# Mutating a minibinder against an ArsR-family regulator

The target is a bacterial DNA-binding transcriptional regulator of the ArsR family.

Target sequence: MSARPKSNSRPAETSSPQPGPAGVFAALGDETRLRLVAVLCVGGAVSISQLTATTDITRQAVTKHLHVLADAGLVHHVKVGRERLWQFDPQQLDEARRSLDLIAQQWDQALGRLKASLEAEET

Starting binder sequence: SNLSKRHKRILRELLRIRLFFLRKAKREGSAEIATMANVQFLLAIQEFGLPITADKFMSMVHISRKGVENDLSDEEIIDEIFRENGFDKD

Here is the predicted structure of the unmutated complex.
Amino acid sequence: MSARPKSNSRPAETSSPQPGPAGVFAALGDETRLRLVAVLCVGGAVSISQLTATTDITRQAVTKHLHVLADAGLVHHVKVGRERLWQFDPQQLDEARRSLDLIAQQWDQALGRLKASLEAEET
Amino acid sequence: SNLSKRHKRILRELLRIRLFFLRKAKREGSAEIATMANVQFLLAIQEFGLPITADKFMSMVHISRKGVENDLSDEEIIDEIFRENGFDKD
């Protein structure tokens, strides 16, 4: 699955995920990539071997998915000692959130009400 | 051992919030709204410290998508999520 989408399938420019709201949503619309992001959110910095163990696909396929996420700005890797660890980076997600401003506001309001209710119960 | 009573209550409320936006996504034909609802739900799970594994998160995503596609109620979807993930056990 290394073939690129056809160039004429893009509404304006290209069909490959890139930084920016459309690229973020395309990258996260895939179930495997959503799972990888969930693993990184739960586990923090995680090696490729650990990520692969959470899936039913090959290490090579996981690597390709990680590069799609990286091209969208959603993950990056760092070297910690002798290991290369992958991390989720929420900055591009925050930008994509803002592109859906009304929805983000409604979500934040609902979540804020839940938080306030829980804090009142704990005092 | 599984989820506390308080965590179950928080999870139910988060699921209701997310289901509202999944239904909005379906009405509007917007994959972007659906994706945002899923990711915001994931981030909220982490923020509230719910002990939800990635596997259980993905189970909830799958059950919700099928439930919304099949026009199940919020309660039917939430009940299935709790049953399938063992959240209805004490």

Every structure and change in binding described here is computed, not measured.

## Mutant 1

Problem: Does the binder's Met36Gln/Asp55Ile mutant bind worse than its parent, the starting design?

Solution: Yes, it is predicted to be worse. In helix 2, Gln36 keeps methionine's contacts with target Leu100 and Ile103 but trades Arg97 for Phe25; a polar amide may suit this greasy patch poorly. In helix 3, Ile55 gives up a salt bridge to target Arg35.

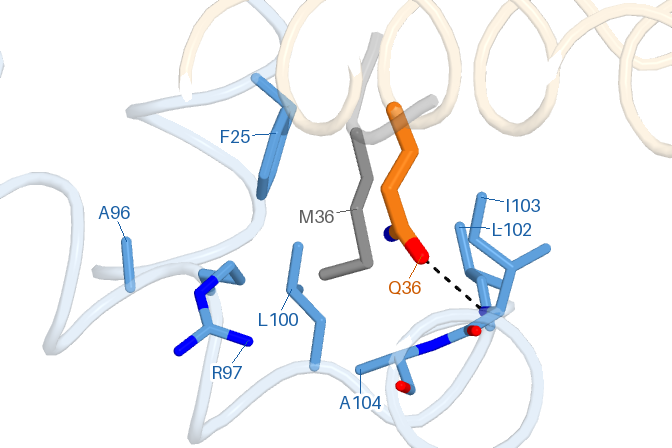
Met36Gln, with the old side chain gray, the new one orange, and target residues including Phe25, Arg97, Leu100 and Ile103 blue. Only one of the repeated predictions is pictured each time, with dashes for its possible hydrogen bonds; a bond that most other predictions lack is treated as absent in the text.

## Mutant 2

Problem: What consequence does Ala37Glu with Leu42Phe have for binding?

Solution: Predicted binding becomes far weaker. In the parent's helix 2, Ala37 grazes target Trp107, and Leu42 rests on target Val37, Ala38 and Cys41. The mutant cannot be placed reliably, so crowding is only a guess.

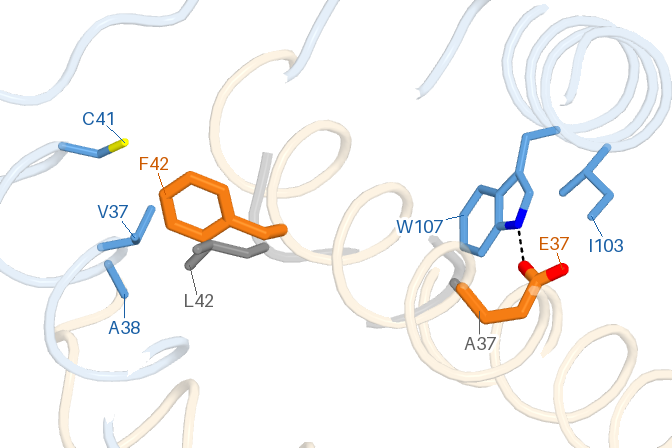
Ala37Glu and Leu42Phe with target Val37, Ala38, Cys41 and Trp107.

## Mutant 3

Problem: What do Glu13Ala and Gln40Arg do to binding?

Solution: They weaken it in the model. Position 13, in helix 1, still touches target Leu114. In helix 2, Arg40 gains a salt bridge to target Asp108 but lies near target Arg97, whose repulsion may outweigh the gain.

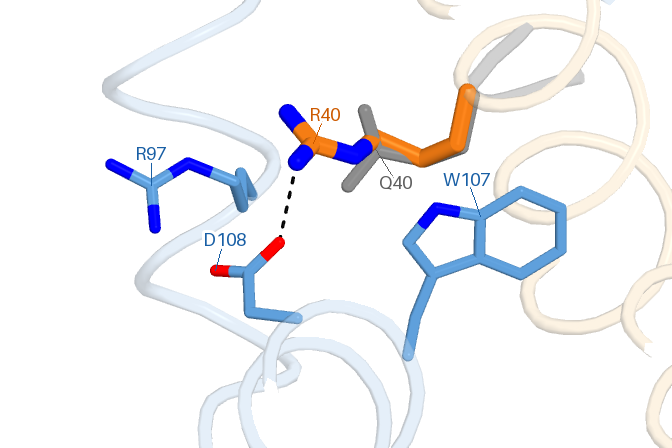
Gln40Arg with target Arg97, Trp107 and Asp108.

## Mutant 4

Problem: Should Asp55Pro and His62Leu go into affinity maturation?

Solution: They are optional; predicted binding seems unaffected, and the parent stays. In helix 3, Pro55 loses the bridge to target Arg35, while Leu62 replaces a hydrogen bond to target Glu31 with packing. Neither polar link appears essential.

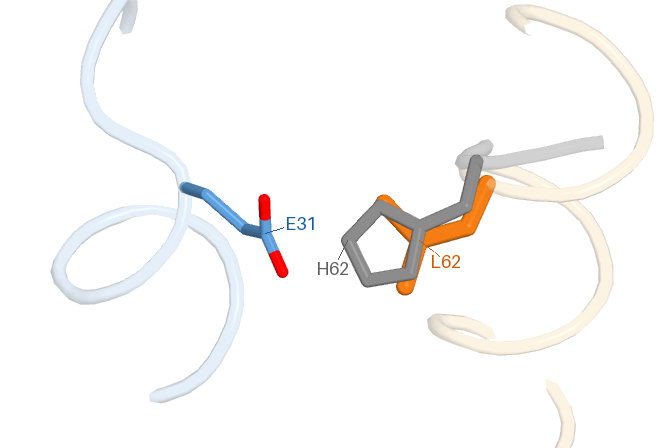
His62Leu with target Glu31.

## Mutant 5

Problem: Would you keep or drop the Arg65Lys/Ile77Val mutant?

Solution: Either way; computed binding hardly shifts, so the parent stands. Lys65, in helix 3, stays positive yet loses arginine's salt bridge to target Glu31, apparently at little cost. Position 77, in helix 4, has no lasting target contact before or after.

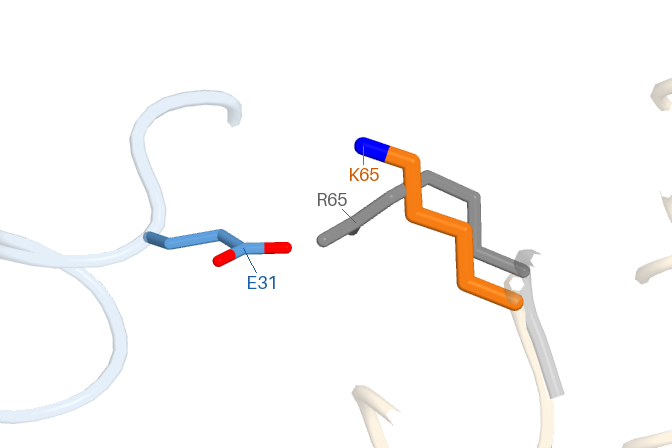
Arg65Lys with target Glu31.

## Mutant 6

Problem: Is the Glu13Gln/Lys24Arg mutant a worse binder than the parent?

Solution: No, it is predicted to be about equivalent, and is not adopted. Both helix 1 positions keep their packing, 13 against target Leu114 and 24 against Ile103. Arg24 adds a hydrogen bond to target Gln106 without evident benefit.

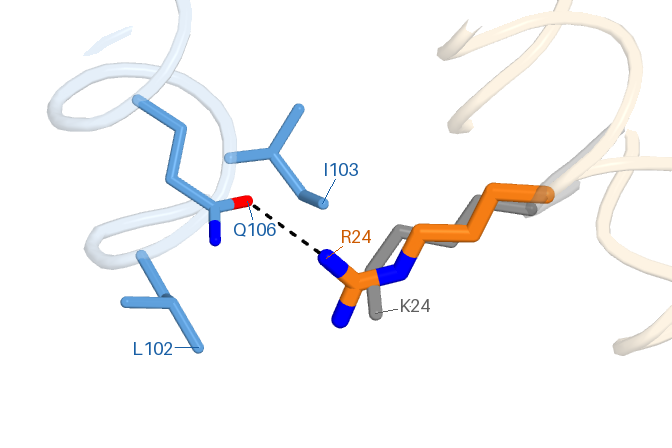
Lys24Arg with target Ile103 and Gln106.

## Mutant 7

Problem: What follows for binding from Glu32Trp and Asp55Asn?

Solution: Modelled binding becomes much weaker. In helix 2, Trp32 leaves target Phe25 for Leu100 and Ile103, and binder Ile33 loses Ile103. Asn55 keeps a hydrogen bond to target Arg35. Since mutant 4 tolerates losing that salt bridge, the bulky tryptophan is the likelier cause.

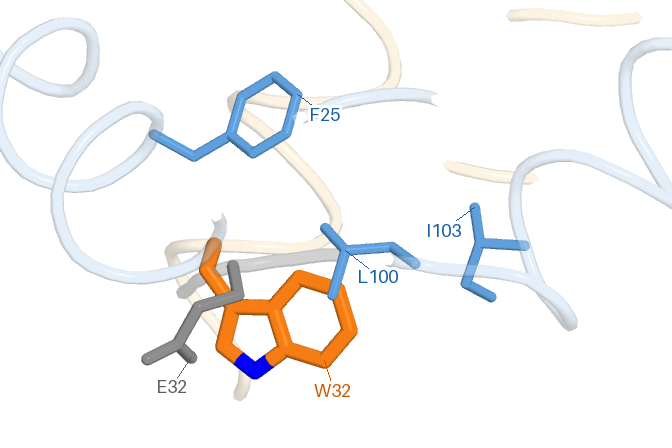
Glu32Trp with target Phe25, Leu100 and Ile103.

## Mutant 8

Problem: What do Met36Phe and Gln46Ala, both in helix 2, do to binding?

Solution: They are predicted to weaken it. Phe36 gains target Phe25, Ala104 and Trp107 but loses Arg97. Ala46 retains little of glutamine's packing against target Cys41 and Val42. Either the rigid ring or the shortened side chain could be responsible.

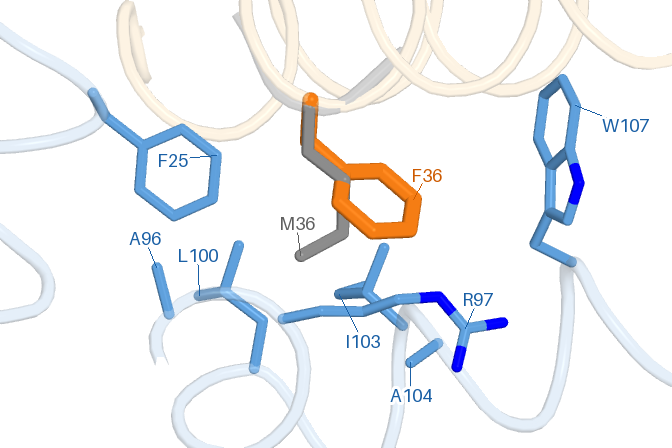
Met36Phe with target Phe25, Arg97, Ala104 and Trp107.

## Mutant 9

Problem: Do Ala37Arg and Glu47Pro belong in affinity maturation?

Solution: No; they seem to undermine predicted binding severely. Arg37 reaches target Ile103 and Trp107, while binder Arg18, Phe21 and Lys24 lose contacts there, suggesting displacement. Pro47 forfeits a salt bridge to target Lys115 and may distort helix 2.

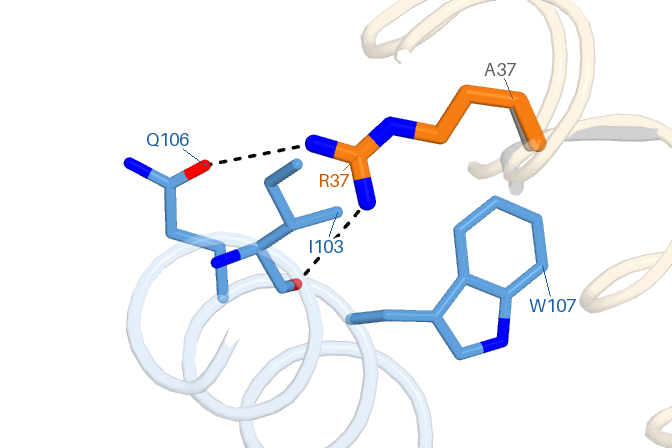
Ala37Arg with target Ile103, Gln106 and Trp107.

## Mutant 10

Problem: Keep or drop the Glu32Asp/Ala37Pro mutant?

Solution: Drop it; predicted binding suffers greatly. The parent's residues touch target Phe25 and, lightly, Trp107, but the mutant yields no trustworthy arrangement to compare. Proline lacks a backbone amide hydrogen and could disrupt helix 2.

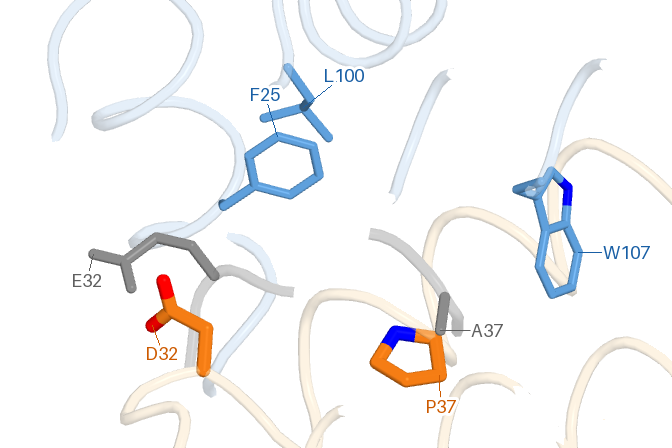
Glu32Asp and Ala37Pro with target Phe25, Leu100 and Trp107.

## Mutant 11

Problem: Does the Glu32Trp/Phe48Ile mutant bind worse than the parent?

Solution: Yes, the model finds it worse. Trp32 leaves target Phe25 and only brushes Leu100. Phe48, in helix 2, lies against target Leu111, Leu114, Lys115 and Leu118, whereas isoleucine just skims Leu111. The two effects cannot be separated.

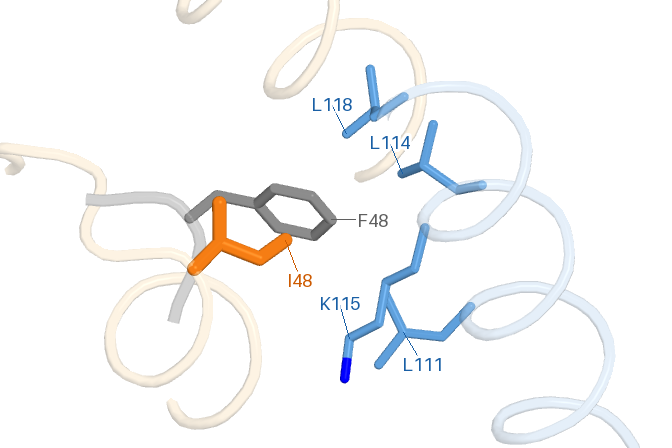
Phe48Ile with target Leu111, Leu114, Lys115 and Leu118.

## Mutant 12

Problem: What consequence do Arg9Tyr and Phe48Glu have for binding?

Solution: Predicted binding becomes stronger, and this mutant is the new parent. Position 9, in helix 1, loses its salt bridge to target Glu121, and position 48 loses its packing. Neither new residue holds a steady contact, and binder Met36 trades target Ile103 for Ala96. The contacts do not explain the gain, but Phe48 appears dispensable.

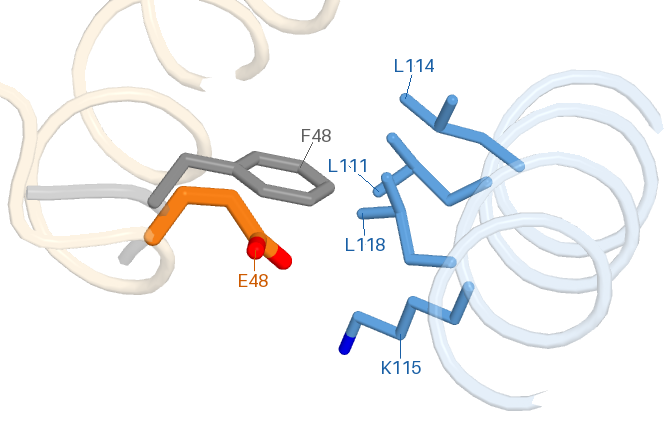
Phe48Glu with target Leu111, Leu114, Lys115 and Leu118.

## Mutant 13

Problem: What do Gln40Glu and Met58Asn do to binding?

Solution: They weaken computed binding sharply, although Glu40 forms a salt bridge to target Arg97. In helix 3, Asn58 loses methionine's contact with target Leu34, and binder His62 loses its hydrogen bond to Glu31. Lost nonpolar packing may outweigh the new charge pair.

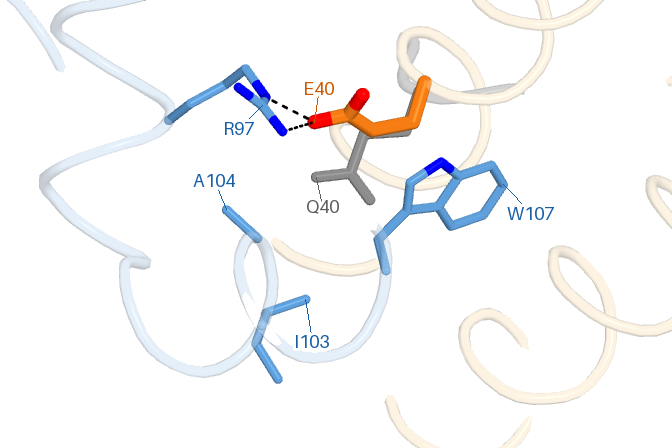
Gln40Glu with target Arg97 and Trp107.

## Mutant 14

Problem: Should Glu32Tyr and Val61Trp enter affinity maturation?

Solution: No; they are expected to undermine binding heavily. Tyr32 loses target Phe25. In helix 3, Trp61 keeps target Leu34 and adds Glu31, but binder Met36, Gln46 and Arg65 each lose an interaction. The large rings may unsettle the fit.

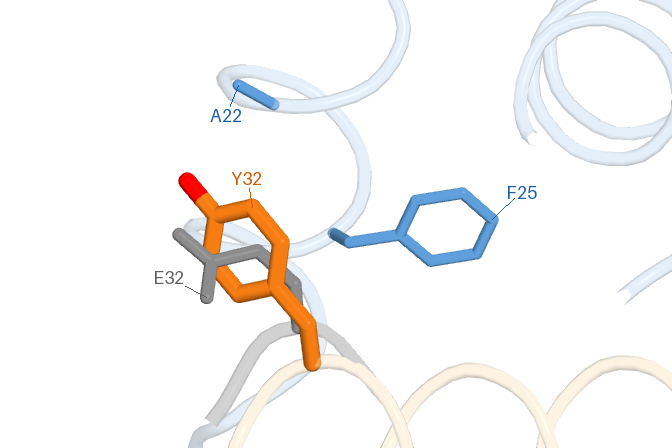
Glu32Tyr with target Ala22 and Phe25.

## Mutant 15

Problem: Would you keep the Ile10Tyr/Val39Ile mutant or drop it?

Solution: Either would do; predicted binding barely moves, and the parent stays. Position 10, in helix 1, has no persistent contact in either design. In helix 2, Ile39 keeps target Leu93 but loses Leu28, so its extra carbon apparently buys nothing.

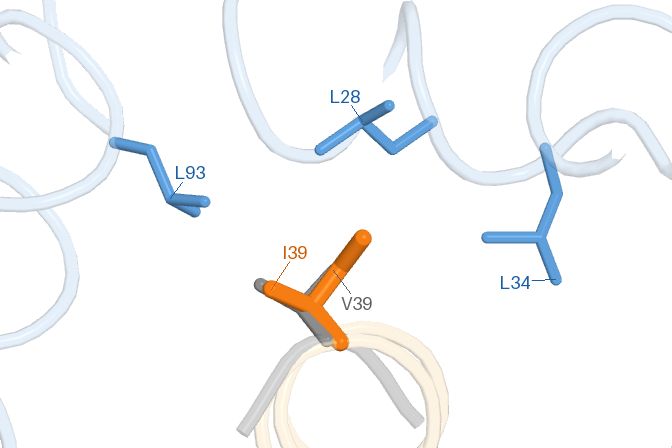
Val39Ile with target Leu28, Leu34 and Leu93.

## Mutant 16

Problem: Is the Phe21Trp/Glu32Trp mutant worse at binding than the parent?

Solution: Yes, far worse by prediction. In helix 1, Trp21 reaches target Gln106 and Trp107, where this parent's phenylalanine has no firm contact. Trp32 touches target Ala22 and Phe25. However, binder Met36 loses Ala96 and Gln46 loses Val42, so added bulk may disturb packing elsewhere.

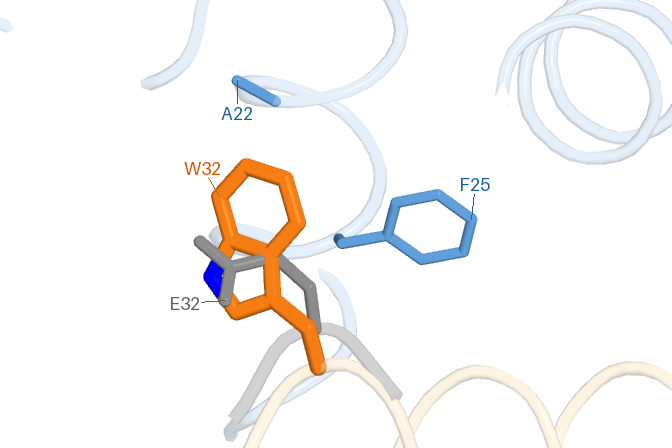
Glu32Trp with target Ala22 and Phe25.

## Mutant 17

Problem: How do Thr35Ile and Leu42Phe, in helix 2, affect binding?

Solution: Modelled binding becomes weaker. Ile35 adds target Gly29 to its contacts and Phe42 adds Val42, but binder Gln46 loses Val42 and Leu43 loses Leu93. Together with mutant 2, this hints that phenylalanine is too large at 42.

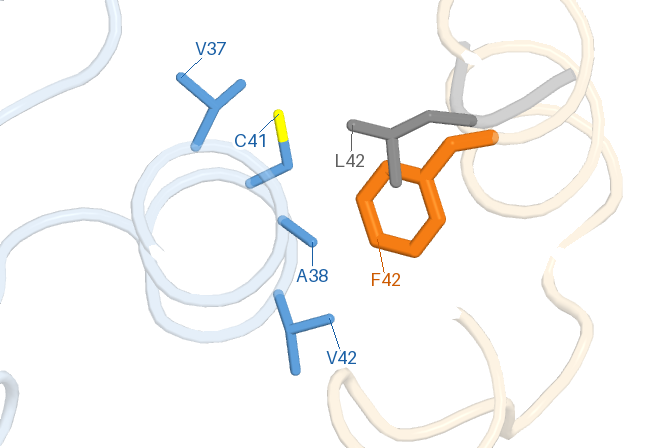
Leu42Phe with target Ala38, Cys41 and Val42.

## Mutant 18

Problem: What do Phe21Leu and Val39Met do to binding?

Solution: They strengthen predicted binding, and this mutant becomes the parent. Leu21 settles against target Ile103 and Trp107, which the parent's ring does not steadily reach. Met39 keeps target Leu28 and Leu93 and adds Val37. Flexible aliphatic chains may fit these nonpolar surfaces better, though neither mutation is tested alone.

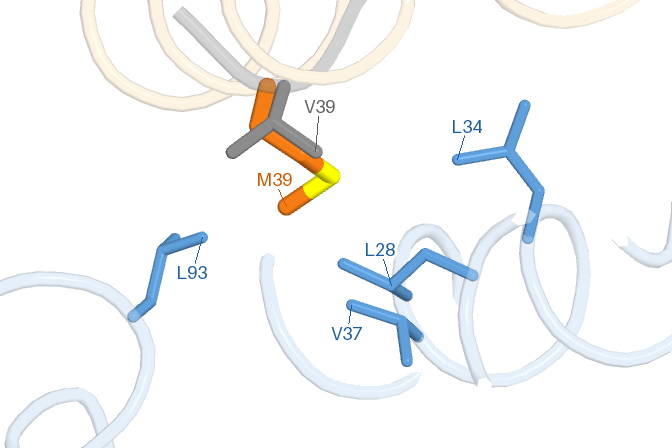
Val39Met with target Leu28, Val37 and Leu93.

## Mutant 19

Problem: Should Phe41Gln and Ala44Arg go into affinity maturation?

Solution: No; they seem to reduce predicted binding. In helix 2, Gln41 retains little of phenylalanine's packing against target Trp107. Position 44 merely swaps a glancing contact with Trp107 for one with Leu111. Losing the aromatic contact is a plausible cause.

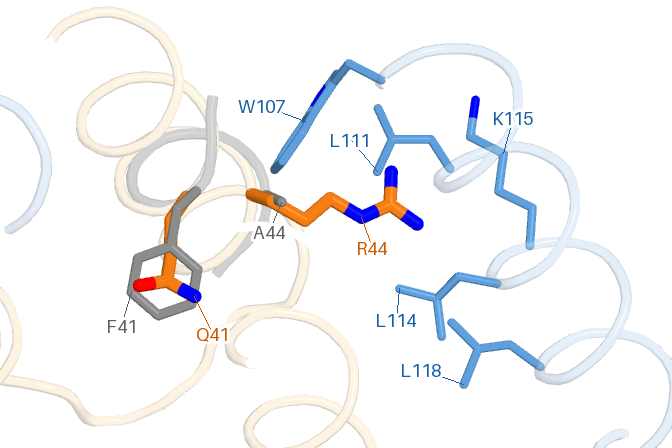
Phe41Gln and Ala44Arg with target Trp107 and Leu111.

## What the target wants

The best design is mutant 18, carrying Arg9Tyr, Phe21Leu, Val39Met and Phe48Glu. It is predicted to bind far better than the starting design, with a confidently modelled interface.

Final binder sequence: SNLSKRHKYILRELLRIRLFLLRKAKREGSAEIATMANMQFLLAIQEEGLPITADKFMSMVHISRKGVENDLSDEEIIDEIFRENGFDKD

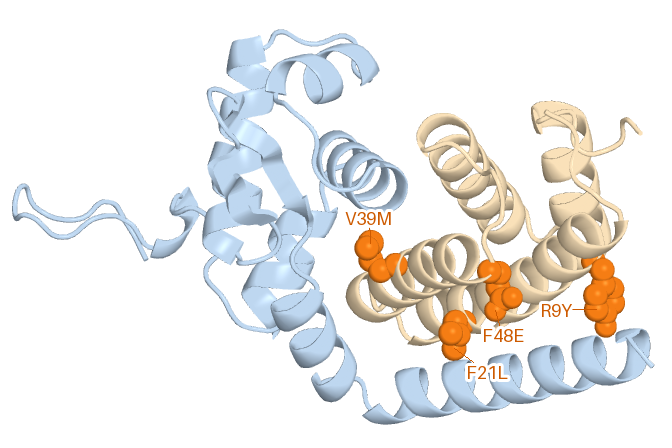
The final complex, with the target pale blue, the binder pale orange and the mutated side chains as orange spheres.

The predictions favor well-fitted nonpolar packing, although paired mutations leave individual contributions uncertain. In the binder's helix 2, they favor flexible methionines at 36 and 39 against the target surface around Leu93, leucine at 42 against Ala38 and Cys41, and an aromatic Phe41 against Trp107. Neutral Gln40 suits target Arg97, and Gln46 reaches Cys41 and Val42.

In helix 1, aliphatic Ile17 and Leu21 cover target Trp107. In the final model, Tyr9 also lies against target Leu114 and Leu118 and hydrogen-bonds to Ser117. In helix 3, nonpolar Phe57, Met58 and Val61 gather around target Leu34, while the polar links from binder positions 55, 62 and 65 appear more negotiable.

The predictions favor keeping Glu32 and a small Ala37, since every mutant that replaces either fares worse. They also argue against larger rings at 21, 36, 42 and 61, a charge at 40, and proline within helix 2. Extra contacts alone do not promise better predicted binding.